Interviewer: Which surface does this antibody Fv cover on its target, a bacterial conjugal transfer protein?

The target sequence is MNNLYRIHCPVCRNKTRDRIREDTVLKNYPLYCPKCKQETLIKVKNLQITTITEPDTLDAEPMNL

The starting design is VH: EVQLVQSGAEVKKPGESLKISCKGSGYTFTSYFIGWVRQMPGKGLEWMGIIHPRSGFTRYSPSFQGQVTISADKSITTAYLQWSSLKASDTAMYYCARKGRFFGERRYDLWGQGTLVTVSS VL: DIVMTQTPLSSPVTLGQPASISCRSSQSLVDLDDEQMLSWLQQRPGQPPRLLIYEASNRASGVPDRFSGSGAGTDFTLKISRVEAEDVGVYYCMQNWDIPSTFGGGTKVEIK

Backbone model:
């Protein structure tokens, strides 16, 4: 359970300073890439990392969108 | 010149609401996390939660989840700590502190002067 | 939650003599890059906390070299080589390995 996994930048694949566990759940996390020098919003669940354009917590479109 | 300046001391009654502030200046406010720490009279330090002002990413200590709200207004470089209904046990000194630019940069290198909140009948 | 245990509770020290503060964590604070996710804070009377040491052994900017941190894993030590009057206050260890961050109970350094 204490295994740590390094997050890689979803844009350039460079290592970031962030790490997660198998049970880590993140929404709207501002991942900083030291190579790109930019933040990318991500969500994390079950070690799956996906890029998001806008914060998921702002559910302005609760239906068919 | 890099500083966190907190709002002034508060004297409140149980059941009242309160929103205290922490204004960052002299640095890029939206690039750093802001954490909140409680110190009850004569006691040690307790981590309450953290916010990233650009994204709104927020995490709370389980001890404070549902008890307070952490928020930020990046247009005025200010973070907030808020209670909807104060209790006498909320009497404490509250500090804001700046964390590094990303989650893995795990130190709090800048602290506000503190806001004393007194809740009594 | 990671429990941080600090000893002693109080450390009365003669001016110019060393002080040593111990901190233990309930689990290892080692990160993937062998960084020790432990900080030491100083809180002088009536003042906010101040960062002294980060990653177990690195002095923060402006911290005198009489302050040193050491340790790894679950065992950490803060040393003040020659205590000065301005060093009076409460010292806290703080883990930043996981949320919630947690603090030791504090060690009061005072001049006897």

Designer: It covers strands bearing target Leu26, Asn28, Tyr29, Pro30, Tyr32 and Glu39, which face VH, and loops bearing target Arg6, Arg17, Arg19 and Arg21, which mainly face VL. Numbering is sequential along each chain. All structures and outcomes here are computed, with no measured affinity behind them.

Interviewer: How does VH H52Y+F102K compare with the start?

Designer: It is far superior by the score and becomes the reference, the design that further substitutions build on. VH Tyr52 keeps histidine's contact with target Pro30 and hydrogen bond to Glu39, and adds packing against Glu39. VH Lys102 still touches target Tyr32 but leaves Arg17. The pose shifts too, so neither substitution can take sole credit.

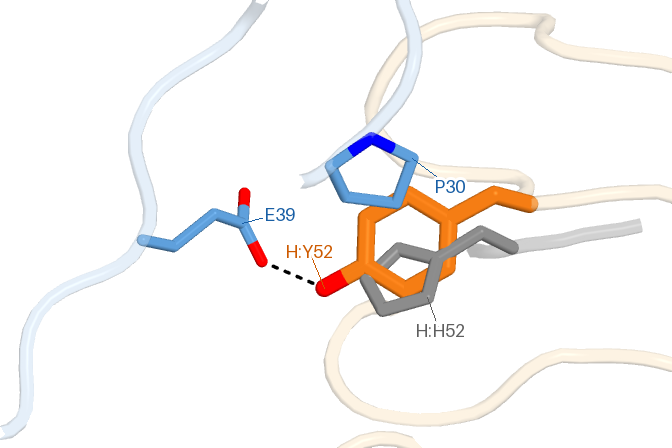
VH H52Y beside target Pro30 and Glu39, with the old side chain gray, the new one orange and target residues blue. In every panel, a dashed line is a polar contact in that particular model; the description keeps to bonds found in a majority of the models.

Interviewer: What about VH R106W with VL D33G+D98K?

Designer: By the score it is far inferior, and no reliable pose emerges. In the reference, VH Arg106 lies near like charges, while VL Asp33 and Asp98 pair with target Arg17 and Arg21. Losing those salt bridges may outweigh any relief from repulsion.

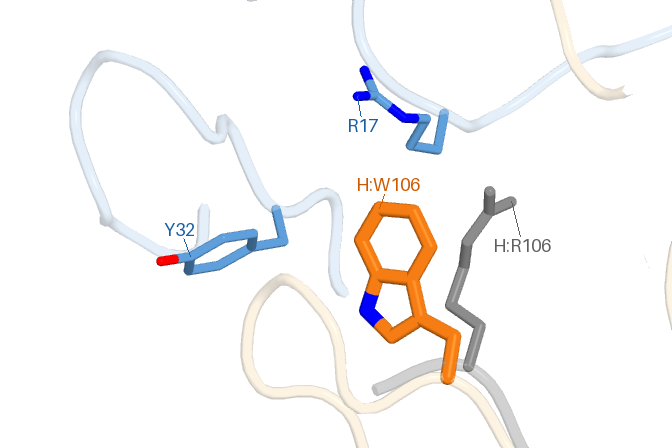
VH R106W on the earlier pose, with target Arg17 and Tyr32.

Interviewer: And VH R101V+K102I with VL D31A?

Designer: This variant is far inferior and cannot be placed confidently. It removes the charges linking VH Arg101 to target Glu39 and VL Asp31 to target Arg6 and Arg19, and replaces the lysine against target Tyr32. Any of these could contribute.

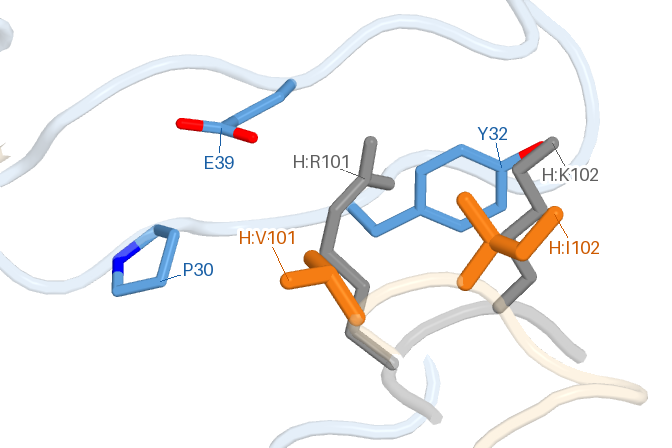
VH R101V+K102I with target Pro30, Tyr32 and Glu39.

Interviewer: What does VH K102R do alone?

Designer: The score is about level, so lysine stays. Either side chain rests against target Tyr32, suggesting that both long, basic residues suit this spot, although neighboring VH Arg101 loses its own contact with that ring.

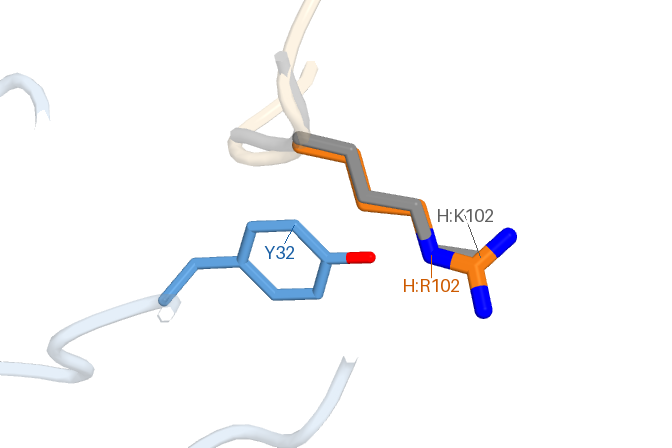
VH K102R beside target Tyr32.

Interviewer: And VH Y52S?

Designer: That single substitution is far inferior by the score, leaving the pose uncertain. Serine retains a hydroxyl, but is probably too short to cover target Pro30 and hydrogen-bond to Glu39 as tyrosine does.

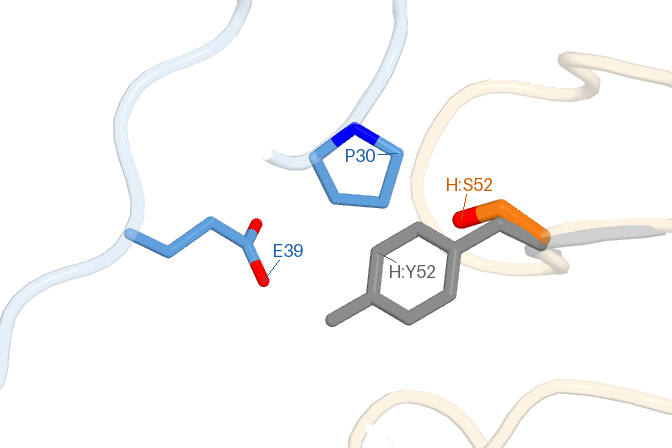
VH Y52S on the earlier pose, with target Pro30 and Glu39.

Interviewer: How does VH F103S fare?

Designer: It is superior by the score and becomes the reference. Both residues touch target Arg17, so the contacts do not explain the gain. A small polar group may simply fit more easily beside that charged side chain.

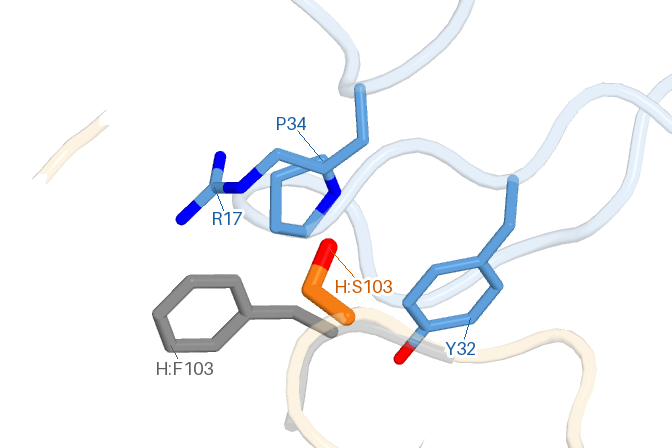
VH F103S with target Arg17, Tyr32 and Pro34.

Interviewer: What happens with VH R54G+R106D?

Designer: It roughly ties with the reference and is not kept. VH Asp106 turns a like-charge encounter with target Arg17 into a salt bridge. However, VL Asp33 loses its bridge to that arginine, and the bridge from VH Arg54 to target Glu39 disappears. The gains and losses plausibly cancel.

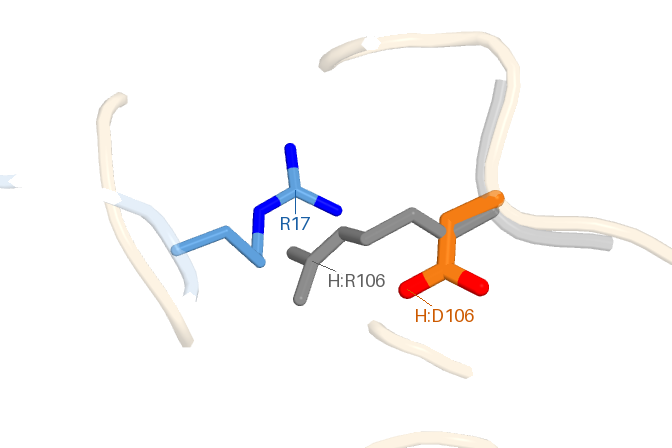
VH R106D beside target Arg17.

Interviewer: And VH S55R+F57S with VL D31A?

Designer: The result is far inferior, with no dependable pose. In the reference, VH Ser55 hydrogen-bonds to the backbone of target Asn28, and VH Phe57 lies across target Leu26, Asn28, Tyr29 and Pro30. Crowding at the serine site, removing the ring or losing the VL Asp31 salt bridges could each hurt.

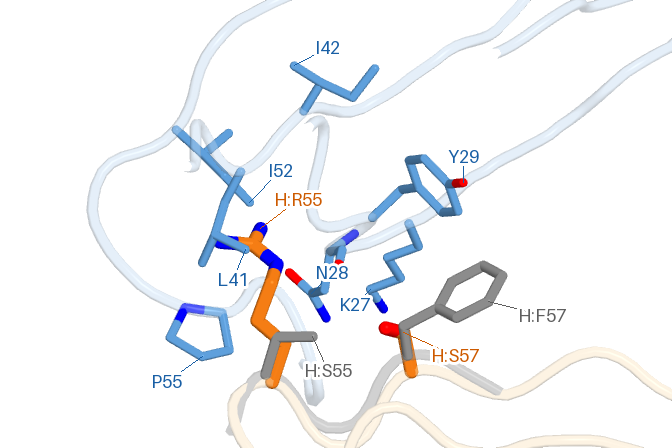
VH S55R+F57S on the earlier pose, near target Lys27, Asn28, Tyr29 and Leu41.

Interviewer: What of VH R107Y+Y108F with VL W97R?

Designer: It too is far inferior by the score, and its placement is unresolved. VL Trp97 lies against target Leu4 and Arg19, where an arginine might be repelled. Neither VH residue makes steady target contact in the reference, but changing them could reshape their loop.

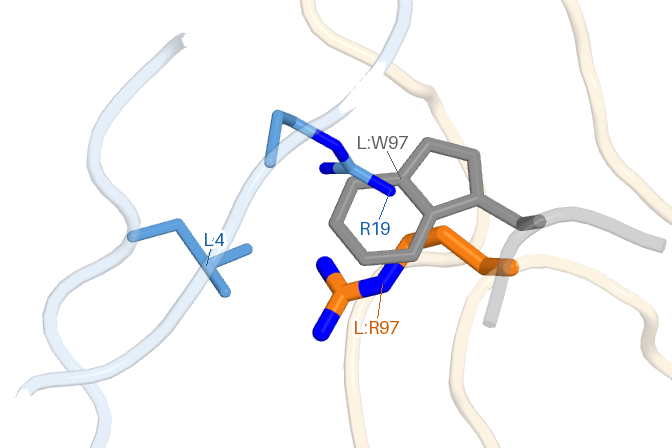
VL W97R with target Leu4 and Arg19.

Interviewer: How about VH R101I with VL D31E+W97F?

Designer: Superior by the score, this becomes the reference. VH Ile101 gives up the salt bridge to target Glu39 but still packs against Pro30 and Tyr32. The longer VL Glu31 keeps the bridges to target Arg6 and Arg19 and also reaches Arg17. VL Phe97 leaves target Leu4 but retains the packing and backbone hydrogen bond with Arg19. Elsewhere, VH Arg106 now pairs with target Asp18. The gain belongs to the combination.

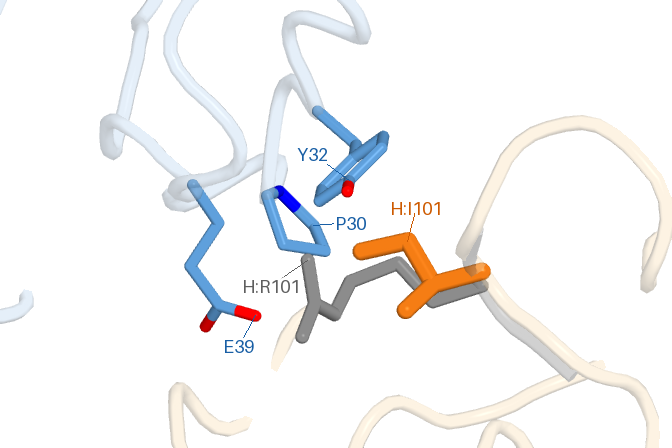
VH R101I with target Pro30, Tyr32 and Glu39.

Interviewer: What follows from VH Y52N+S103D+R106H?

Designer: A far inferior score, and no trustworthy pose. The ring over target Pro30 is gone, an acid replaces the serine beside target Arg17, and histidine is unlikely to preserve the bridge to target Asp18. Losing tyrosine might suffice, judging from VH Y52S.

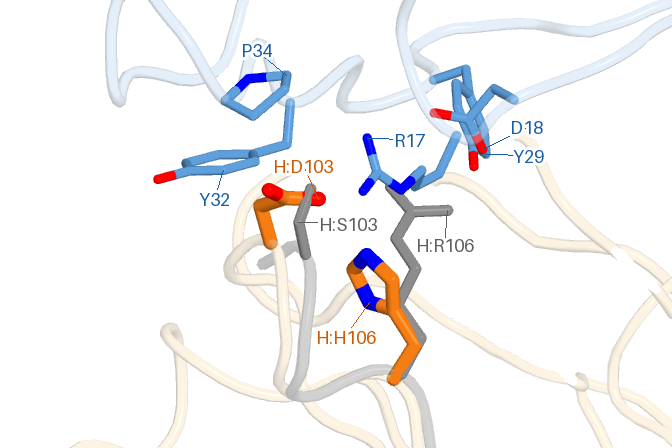
VH S103D+R106H on the earlier pose, near target Arg17, Asp18 and Tyr32.

Interviewer: And VH F33Y with VL L32R?

Designer: The pair is far inferior. VH residue 33 touches target Pro30 either way. VL Leu32, however, nestles against target Arg6, Lys15 and Arg17, whereas arginine loses that packing and brings positive charge near Lys15. Repulsion is a likely contributor, and VH Arg106 also loses its hydrogen bond to the target Arg17 backbone.

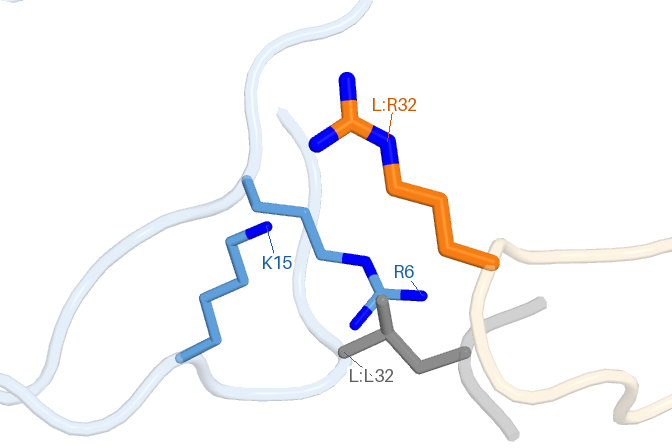
VL L32R with target Arg6 and Lys15, the old binder overlaid on the new pose.

Interviewer: Where does VH F57S+I101F with VL D98N land?

Designer: By the score it is far inferior, without a settled pose. It strips the VH Phe57 ring from the target strand, adds bulk beside target Pro30 and Tyr32, and neutralizes the partner of target Arg21. These effects cannot be separated.

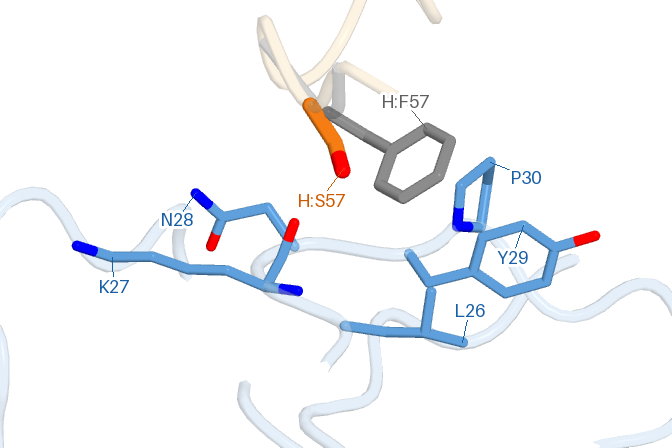
VH F57S on the earlier pose, with target Leu26 through Pro30.

Interviewer: What about VL L32W alone?

Designer: It is inferior by the score. Tryptophan keeps leucine's partners and adds target Thr16 and Pro34, but target Arg17 loses its contact with VH Ser103 and its backbone hydrogen bond with VH Arg106. The larger ring seems to gain contact at its neighbors' expense.

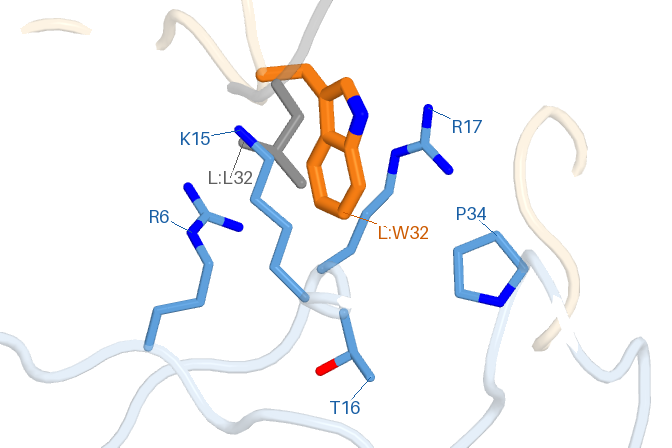
VL L32W with target Arg6, Lys15, Thr16, Arg17 and Pro34.

Interviewer: And VH Y52M+F57Y with VL L32G?

Designer: That variant comes out far inferior, its docking uncertain. Methionine cannot reproduce tyrosine's hydrogen bond to target Glu39, and glycine has no side chain to lay against the basic loops. The effect of the added hydroxyl at VH 57 is unclear.

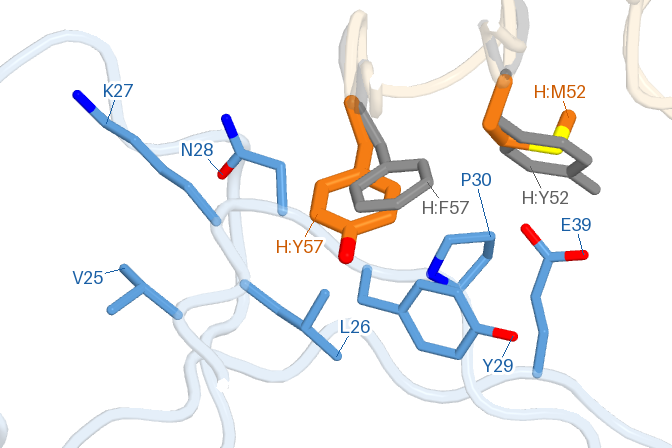
VH Y52M+F57Y on the earlier pose, with target Val25 through Pro30 and Glu39.

Interviewer: How does VL D33L+F97T compare?

Designer: It is far inferior to the reference. VL Leu33 touches target Arg17 but cannot form aspartate's salt bridge, and VL Thr97 loses hold of target Arg19. The pose shifts and VL Glu31 parts from target Arg6, suggesting that these contacts support one another.

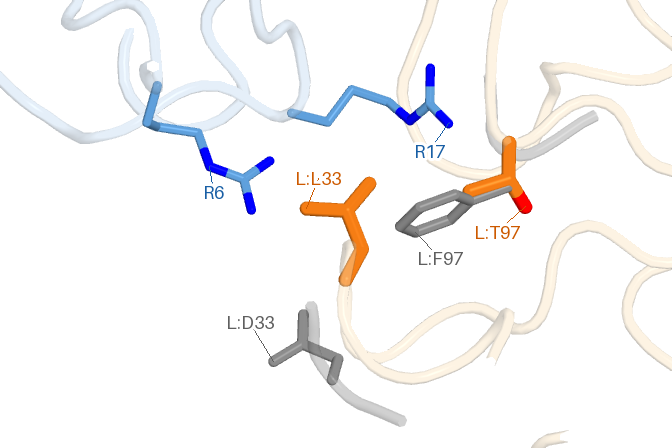
VL D33L+F97T with target Arg6 and Arg17, the old binder overlaid on the new pose.

Interviewer: And VH F33L+R54G?

Designer: The score marks it far inferior. In a shifted pose, VH residue 33 trades target Pro30 for Leu65, and VH Gly54 offers no bridge to target Glu39. VH Tyr52 and Ile101 also lose some packing. VH R54G appears in the earlier tie, which casts suspicion on F33L, though R106D may compensate there.

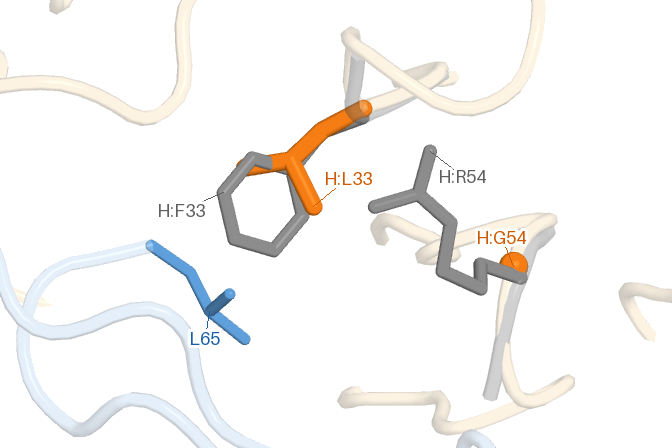
VH F33L+R54G with target Leu65, the old binder overlaid on the new pose.

Interviewer: Which design is best overall?

Designer: The one carrying VH H52Y+R101I+F102K+F103S and VL D31E+W97F. It is far superior to the start by the score, with a confidently predicted interface.

Its sequence is VH: EVQLVQSGAEVKKPGESLKISCKGSGYTFTSYFIGWVRQMPGKGLEWMGIIYPRSGFTRYSPSFQGQVTISADKSITTAYLQWSSLKASDTAMYYCARKGIKSGERRYDLWGQGTLVTVSS VL: DIVMTQTPLSSPVTLGQPASISCRSSQSLVELDDEQMLSWLQQRPGQPPRLLIYEASNRASGVPDRFSGSGAGTDFTLKISRVEAEDVGVYYCMQNFDIPSTFGGGTKVEIK

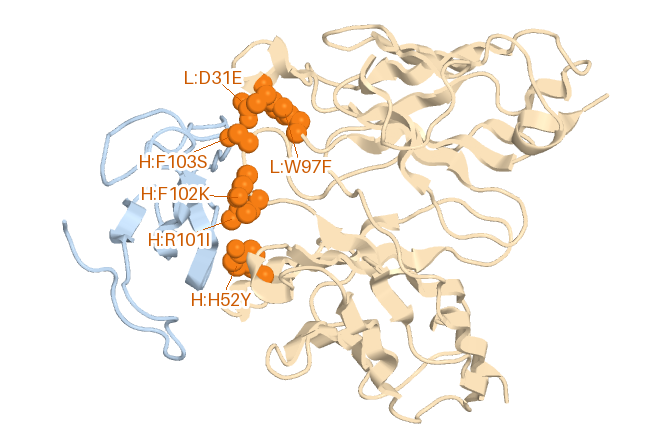
The final complex, with the target pale blue, the binder pale orange and side chains that differ from the start as orange spheres.

Interviewer: What does this target want from a binder?

Designer: Around target Pro30, the predictions favor aromatic rings: VH Phe33, Phe57 and, with the clearest evidence, Tyr52, which also hydrogen-bonds to target Glu39. Beside target Tyr32, they accept isoleucine at VH 101 and lysine or arginine at VH 102. At VH 103, they prefer serine to phenylalanine.

Facing the target's arginines, they favor acids at VL 31, 33 and 98, leucine at VL 32 and an aromatic ring at VL 97, though much of that rests on combined substitutions. For predicted binding, avoid shrinking the VH rings around target Pro30, removing the VL acids, adding positive charge to that VL surface or putting a bulky ring at VL 32.